Side-Chain Replacements in a Minibinder Against a Nucleotidyltransferase-like Protein

The target is a nucleotidyltransferase-like protein, and the sequence shown may be only one domain of it.

Target sequence: MPKQIDEALRMTGPVLSGRFDGYSFAFAAGSIIRGEGTENSDIDLVVVFEKLDRAWRESFVENGLPFEAFVHDLETLNWFFERDLNSGHPLIVHMVASGRIIGPGKENGRAWQSHAAQLLEDGPPELAGQELDALRYQITDLLDDLRGERSGAEIRAIASQLYQPLADLILLGRGTWSGKGKWIPRLLKQLDNELFETFDLGFKRAAEGRAEELYRLTDAELARKGGRYFDGDRREAPLDARKTSAVPGRSR

Starting minibinder, the first reference: MTYDASDLSDDDEELERFLAQFIRDFRAAGFTADQIFQEFFRQFRQGNSAFYRKLLRIFLRLLYR

The two are predicted to dock like this:
Amino acid sequence: MPKQIDEALRMTGPVLSGRFDGYSFAFAAGSIIRGEGTENSDIDLVVVFEKLDRAWRESFVENGLPFEAFVHDLETLNWFFERDLNSGHPLIVHMVASGRIIGPGKENGRAWQSHAAQLLEDGPPELAGQELDALRYQITDLLDDLRGERSGAEIRAIASQLYQPLADLILLGRGTWSGKGKWIPRLLKQLDNELFETFDLGFKRAAEGRAEELYRLTDAELARKGGRYFDGDRREAPLDARKTSAVPGRSR
Amino acid sequence: MTYDASDLSDDDEELERFLAQFIRDFRAAGFTADQIFQEFFRQFRQGNSAFYRKLLRIFLRLLYR
Repeated sequence: MPKQIDEALRMTGPVLSGRFDGYSFAFAAGSIIRGEGTENSDIDLVVVFEKLDRAWRESFVENGLPFEAFVHDLETLNWFFERDLNSGHPLIVHMVASGRIIGPGKENGRAWQSHAAQLLEDGPPELAGQELDALRYQITDLLDDLRGERSGAEIRAIASQLYQPLADLILLGRGTWSGKGKWIPRLLKQLDNELFETFDLGFKRAAEGRAEELYRLTDAELARKGGRYFDGDRREAPLDARKTSAVPGRSR
Repeated sequence: MTYDASDLSDDDEELERFLAQFIRDFRAAGFTADQIFQEFFRQFRQGNSAFYRKLLRIFLRLLYR
């Protein structure tokens, strides 16, 4: 039984009561809660109130332990759920699904956790239409940049910008959730270890100033989803660029 | 009480009337907001359906107004 998890959970209740008085339920998540924590890990909190004027995010240290709190009511929580689903990166959805439920409103916490778990099980929205074309356009741009006579420094810069959208094309293009940062290699390995090895080699070689492996992989992955996309591309600006109201979605 | 959403159109006004009635019926039966929310999930949850997610968005707005 991991003593670190029990100690972290014991500390979290008082933190919630002290900083977020009146909360209904919360989810404690992150690497410590999953038993993967290090001495530098923080605790992620999704804190849910019955009603708020707005959602917010704050970071703090309590008793030497760092916390990252995402504070919502049910309406704003659902808004961020929708944003996660549309992006294909289920950050808050995953925290709710995998978190430990704390607080007096545990029945509602369980209902939200079950909802989040079902959303993860169902998989991302299909990568198609304008969303796919936008991703293909972005990746095509970077692939063309990678082709020229580039210095090692320029190759590394281009590769750094390519890492996330290429991972999204691979993962979402195969109907699986994408992620950010350290989750990308983990998700790719779960999807297809041989593909993960090719992906990792491409970026390792790009770091050394050698673009061929990354270029070949990127070109092949674009070909799976209709090939390079440049001619005939048309994008409309989001309506909220003209107004202040917004609905969550995939936009740049 | 059991409600059938299969006959509903994608019209926001129709969905709003349906959900308002759902909420009123359960409030009249003595259910708390939390219990009404749980009933909503029990009766209407369907994966990543765009219709279900629209229904949830409208429902949450009405439940806590």

The structures and binding effects described here all come from calculation; none was measured in the laboratory.

The first candidate carried two replacements in the binder's third helix, S49->R and Y64->R. Its predicted affinity rose. S49 had made no steady contact, whereas R49 packed against the target's Q118, L119 and D122 and formed a salt bridge with D122. Y64 had packed on the target's E50 and L74; R64 instead lay against K51, hydrogen-bonded to the backbone of L52 and formed a salt bridge with D73. The binder's N48 lost its hydrogen bonds to D122 and G123. The likely gain is positive charge placed beside target acids, though the two replacements were not separated. Both were carried forward in the new reference.

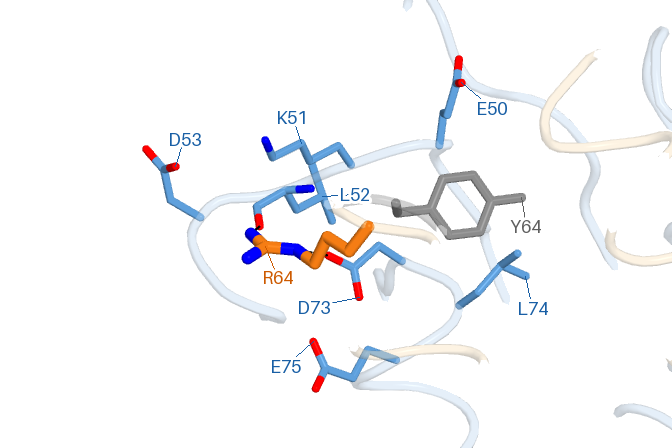
The Y64->R replacement, with the old side chain in gray, the new one in orange and target residues, including K51, L52 and D73, in blue. These views use one predicted model apiece and draw its polar contacts as dashes; the text goes by what most predictions agree on, which may be fewer bonds.

The next candidate made one replacement in helix 3, R53->A. It ranked worse than the reference. R53 had packed on the target's E82 and formed a salt bridge with it; A53 was left with only a marginal contact there. The binder's R57 picked up a salt bridge with E82, but this evidently did not make up for the loss. The small, uncharged alanine probably gave up a useful charge pairing. The reference kept R53.

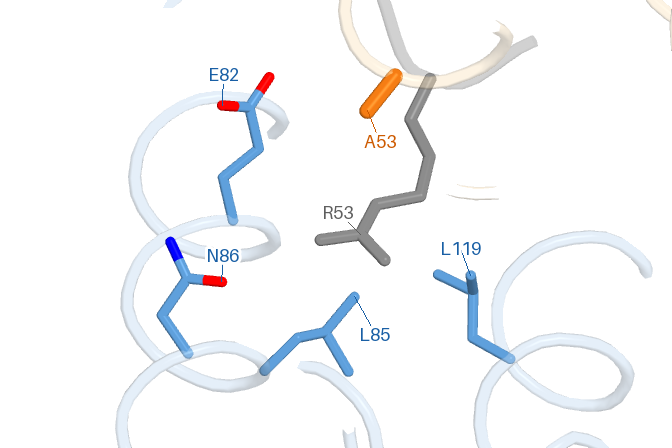
The R53->A replacement near the target's E82, L85, N86 and L119.

Another candidate tested R49->Y, at the start of helix 3. The calculation disfavored it relative to the reference. Y49 still packed on the target's Q118 and L119 and gained a hydrogen bond to H115, while the binder's F37 gained packing on N108. What disappeared was the salt bridge with D122, which a neutral tyrosine cannot form, and that is the probable cost. R49 stayed.

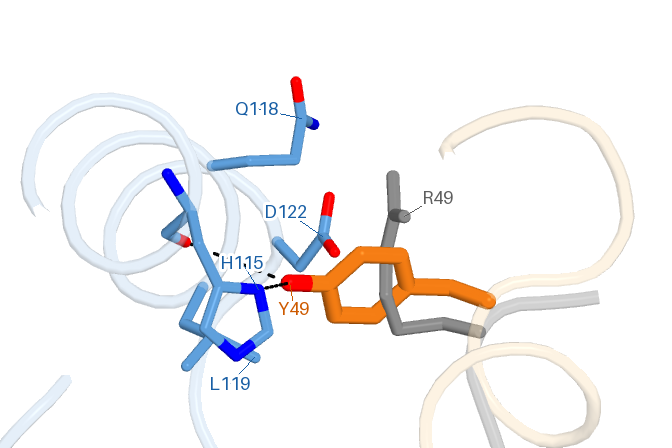
The R49->Y replacement, with the target's H115, Q118, L119 and D122.

Two helix 3 replacements came together in the following candidate, R49->A and R64->K. Predicted affinity fell below that of the reference. A49 kept only a slight contact with the target's D122, losing the salt bridge and the packing on Q118 and L119. K64 held its place against K51 and formed salt bridges with D73 and E75, but lost the hydrogen bond to the backbone of L52. The larger loss of contacts was at position 49, yet the pair cannot show how much each replacement contributed. Neither was kept.

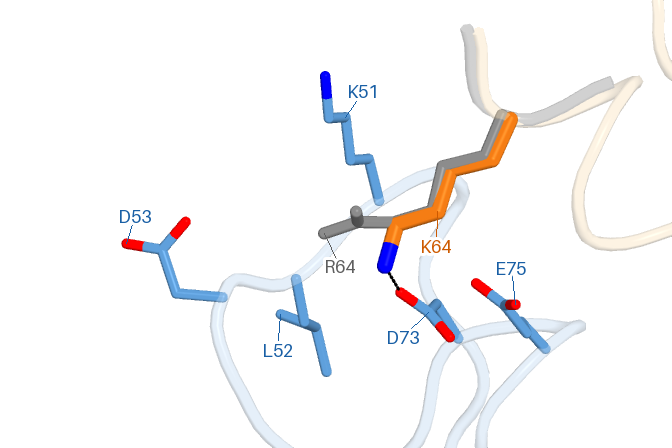
The R64->K replacement, with the target's K51, L52, D53, D73 and E75.

A triple candidate combined R53->T, L56->T and R64->N, all in helix 3. It was predicted to be strongly damaging compared with the reference. In the reference, R53 paired with the target's E82, L56 packed on N78 and H115, and R64 paired with D73. The model gave no dependable placement for the new side chains, so their contacts cannot be read. Together the replacements removed two positive charges and one greasy side chain, a plausible cause of the drop, but the blame cannot be divided. The reference was unchanged.

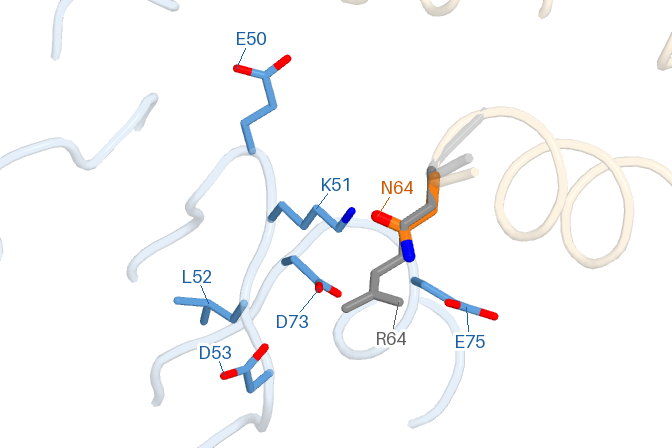
The R64->N replacement laid onto the earlier design's pose, near the target's K51, L52, D73 and E75.

Next came R45->A in the loop before helix 3, with R53->E and L56->A in the helix itself. This candidate ranked far worse than the reference. R45 had only grazed the target's S114 and Q118, while R53 and L56 had made the contacts with E82, N78 and H115 already described. No trustworthy pose emerged for the variant. Placing a negative E53 near the negative E82 would be expected to cause repulsion, but the three effects remain entangled. All three replacements were dropped.

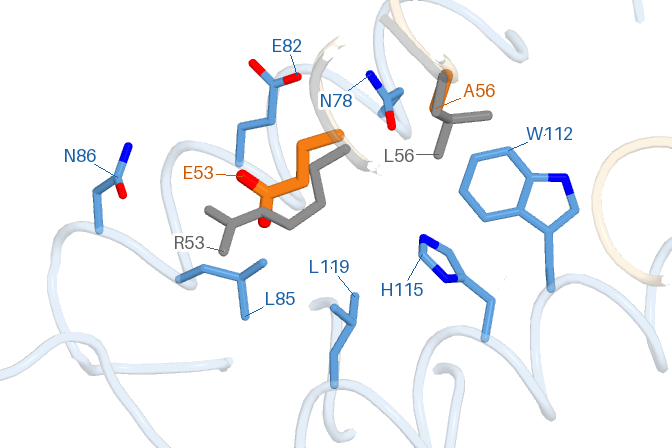
The R53->E and L56->A replacements, with target residues including N78, E82 and H115.

A candidate with D34->N in helix 2 and L60->R in helix 3 was also disfavored by a wide margin against the reference. D34 had packed on the target's N108 and hydrogen-bonded to it; L60 had packed on L74, E75, N78 and W112. The new contacts could not be placed with confidence. A charged arginine probably suits the partly greasy surroundings of position 60 poorly, though D34->N may have contributed. D34 and L60 remained.

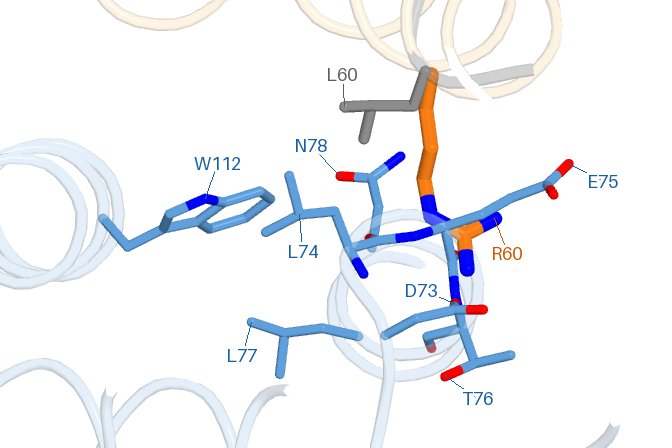
The L60->R replacement laid onto the earlier design's pose, near the target's L74, E75, N78 and W112.

Position 52 in helix 3 was then tested alone with Y52->I. Predicted affinity fell sharply relative to the reference. Y52 had packed on the target's H115, and the model offered no reliable position for I52. Isoleucine is greasy but lacks an aromatic ring, which may be what this contact needs. Y52 was retained.

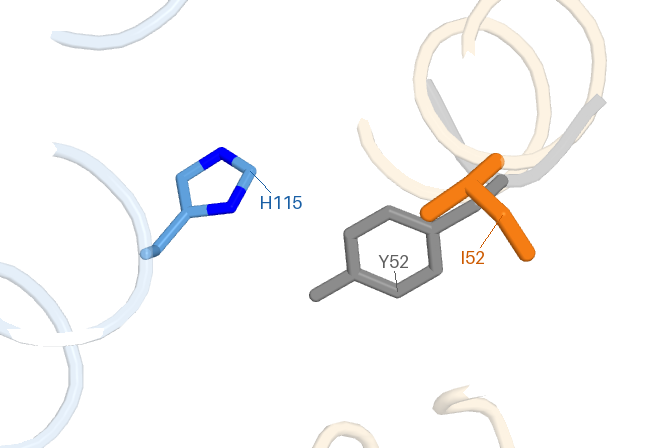
The Y52->I replacement laid onto the earlier design's pose, beside the target's H115.

The same position received Y52->H in another candidate. It too was predicted to be far more harmful than the reference residue. Again the contact with the target's H115 could not be recovered in a dependable pose. Histidine does have an aromatic ring, but a smaller and more polar one, so aromaticity alone seems not to be enough. Y52 stayed in place.

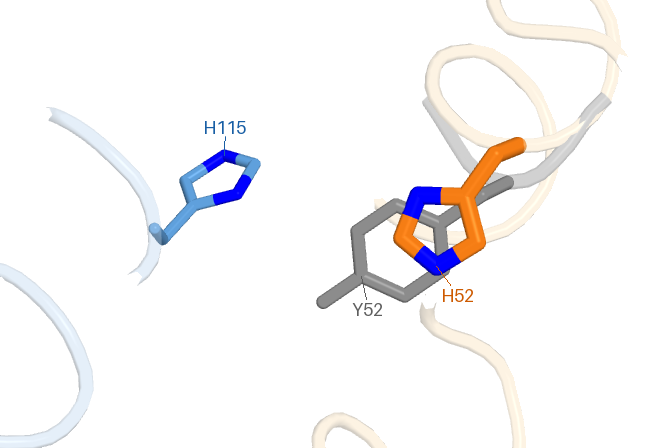
The Y52->H replacement, with the target's H115.

A further candidate paired two helix 3 replacements, R49->N and L60->F. It ranked far below the reference. R49 had supplied the salt bridge with the target's D122, and L60 the packing on L74, E75, N78 and W112; neither replacement was placed confidently. N49 lacks the positive charge, and F60 is bulkier than leucine, so either could have hurt. The result does not separate them, and neither was adopted.

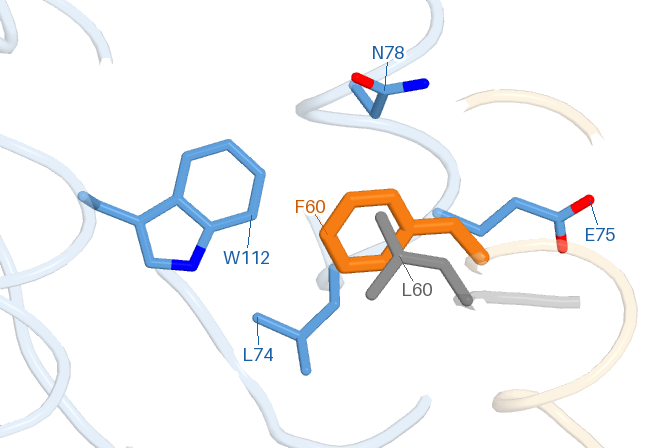
The L60->F replacement, with the target's L74, E75, N78 and W112.

Position 52 was tested once more, with Y52->F. This replacement was predicted to be advantageous over the reference. F52 still packed on the target's H115, so the direct contact was preserved. Elsewhere, the binder's F37 gained packing on N108, and Q38 gained a hydrogen bond to the backbone of E107. Phenylalanine keeps tyrosine's large ring but drops its polar hydroxyl, which may suit this packing site better. F52 joined R49 and R64 in the new reference.

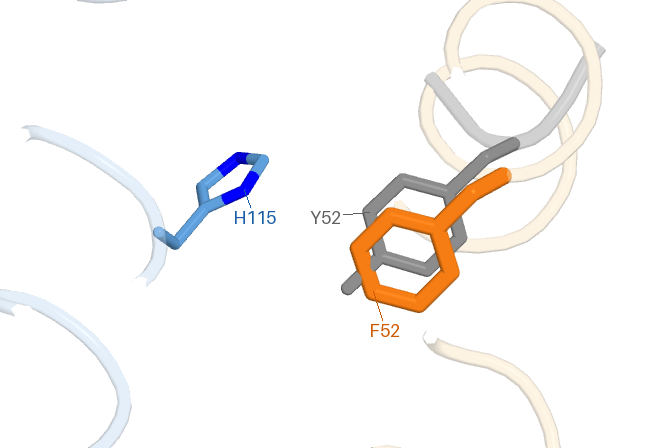
The Y52->F replacement, with the target's H115.

The single replacement L56->A in helix 3 was tried next. The calculation judged it far worse than the reference. L56 had packed on the target's N78 and H115, and no dependable pose was found for A56. Alanine is also nonpolar but much smaller, so lost packing volume is the likely reason. Because this replacement stood alone, it shows that L56 matters in the model. Leucine was kept.

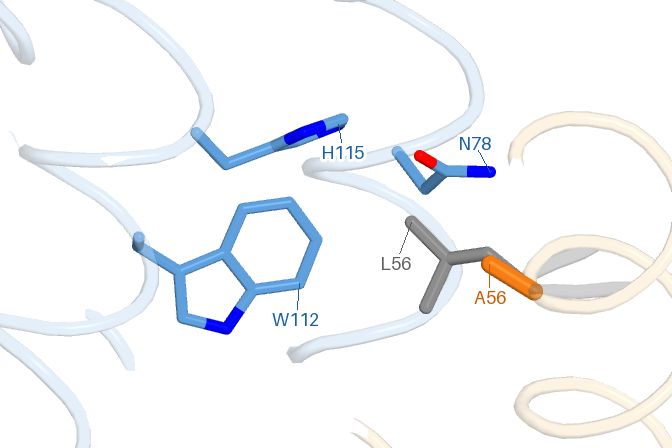
The L56->A replacement laid onto the earlier design's pose, near the target's N78, W112 and H115.

Another candidate combined E39->Q in helix 2 with Q46->N in the following loop. It was predicted to be tolerated, ranking about level with the reference. Neither position had a steady target contact before or after. Two hydrogen bonds elsewhere were lost, from the binder's Q38 to the backbone of E107 and from R45 to S114, with little predicted effect. As there was no gain, the reference stood.

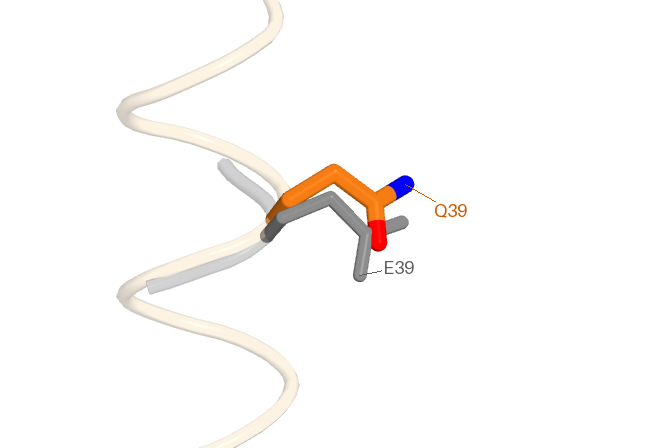
The E39->Q replacement, with no target residue close enough to be drawn.

Three replacements followed together: D25->H in helix 1, Q38->L in helix 2 and R45->S in the loop. This candidate ranked better than the reference. Position 25 made no steady target contact either way. Q38 had packed on the target's E107 and hydrogen-bonded to N108 and the backbone of E107; L38 relied on packing against both residues. R45 lost its hydrogen bonds to S114, leaving S45 only slightly in touch with Q118. D34's hydrogen bond to N108 and F37's packing there also went. The contact list, shorter in hydrogen bonds, does not explain the gain, and no single replacement can claim it. All three entered the new reference.

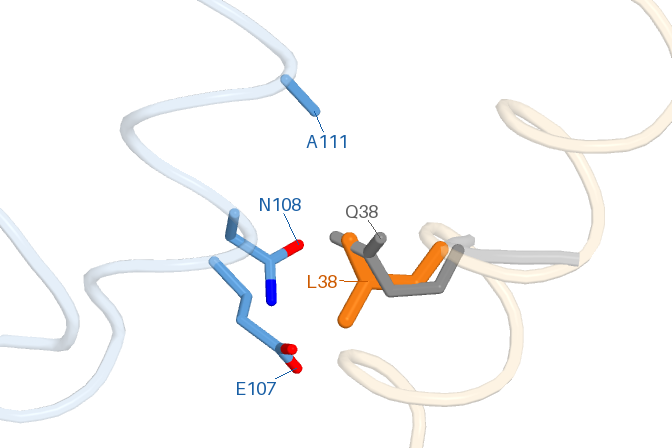
The Q38->L replacement, with the target's E107, N108 and A111.

The next candidate changed two helix 2 positions, D34->H and L38->K. It was predicted to be harmful relative to the reference. D34 had hydrogen-bonded to the target's S24 and packed on N108; H34 packed on G105 and N108 and hydrogen-bonded to N108 through both backbone and side chain. K38 exchanged packing on E107 and N108 for a salt bridge with E107, and F37 regained packing on N108. These added contacts do not explain the fall. D34 and L38 were retained.

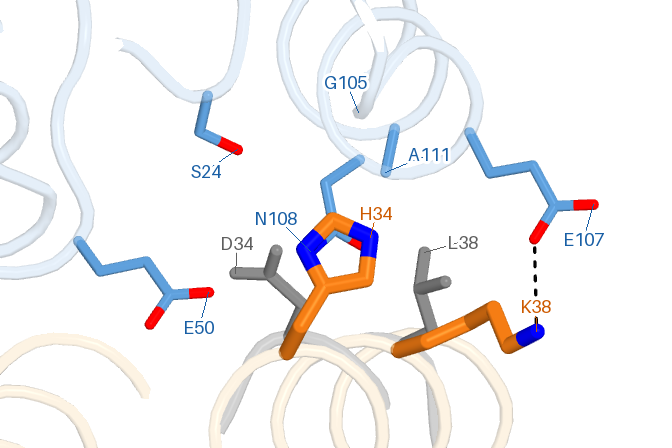
The D34->H and L38->K replacements, with target residues including S24, G105, E107 and N108.

Near the end of helix 3, L63->H was tested alone. Predicted affinity declined from the reference. L63 had made only slight contact with the target's L74, and H63 made no steady contact, although D34 regained a hydrogen bond to N108 and F37 packed there again. A polar side chain may be less suitable beside greasy L74, but such a light contact explains little. L63 stayed.

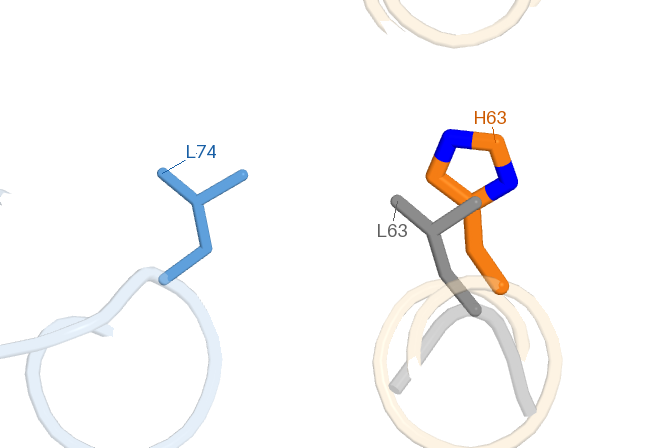
The L63->H replacement, with the target's L74.

A candidate with R57->S, also in helix 3, was predicted to be harmless, ranking about the same as the reference. R57 had only a marginal contact with the target's N78, while S57 formed a hydrogen bond to it. That small polar exchange brought no clear predicted benefit, so R57 remained.

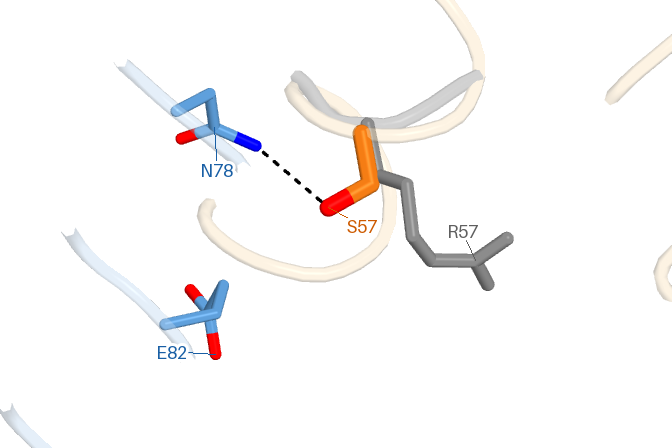
The R57->S replacement, with the target's N78 and E82.

Finally, F41->L was tested in helix 2. It ranked far worse than the reference. F41 had packed on the target's A111 and H115; L41 retained only a faint contact with A111 and none with H115. Leucine is greasy but has no aromatic ring, and probably fills this site less well. F41 was kept.

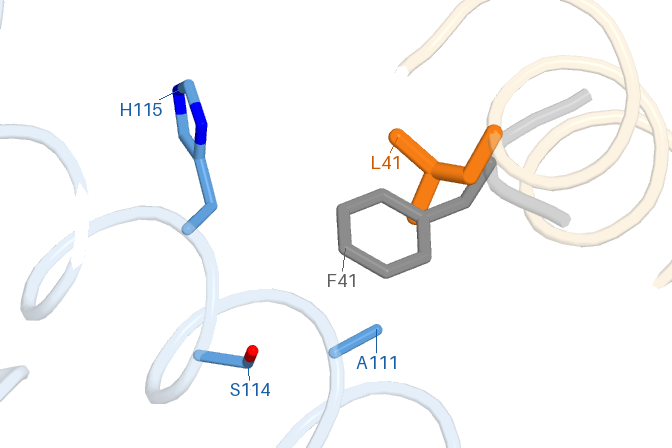
The F41->L replacement, with the target's A111, S114 and H115.

The overall best was therefore the reference that combined S49->R, Y64->R, Y52->F, D25->H, Q38->L and R45->S. It was predicted to rank far better than the starting design, with a confidently modelled interface.

Best design: MTYDASDLSDDDEELERFLAQFIRHFRAAGFTADQIFLEFFRQFSQGNRAFFRKLLRIFLRLLRR

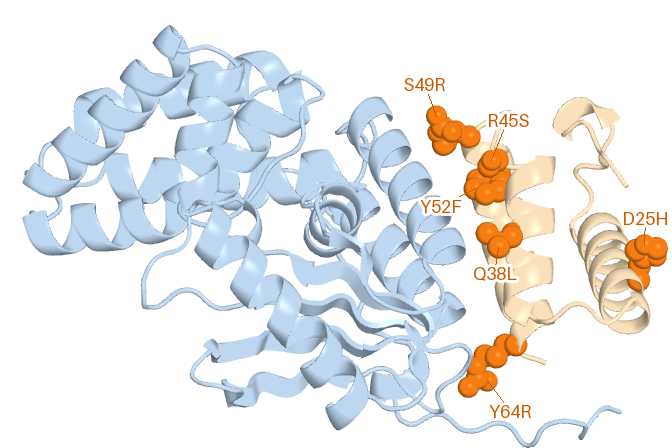
The whole complex, with the target in pale blue, the binder in pale orange and the side chains that differ from the start as orange spheres.

The predictions favor a binder that meets this target with a greasy, partly aromatic center flanked by positive charge. Around the target's H115, they favor phenylalanine at 41 and 52 and leucine at 56; leucine at 41, isoleucine or histidine at 52 and alanine at 56 all did far worse alone. Leucine at 60 fits the area around L74, N78 and W112, but its replacements by arginine and phenylalanine were tested only in company, so that lesson is less certain.

Arginine at 53 suits the target's E82, as the alanine replacement showed on its own. Arginine at 49 suits D122, where tyrosine alone ranked worse. Arginine at 64 can pair with D73 and E75, but its value was never isolated. Aspartate at 34 and leucine at 38 belong to the best design, though their alternatives were also judged only in combinations. Leucine at 63 is favored over histidine, for reasons the contacts leave unclear.

What to avoid, according to the predictions, is shrinking the side chain at 56, giving up the aromatic ring at 41 or 52, or removing the positive charge at 49 or 53. Position 57 and the pair 39 and 46 appear more forgiving, so changes there are expected to matter less.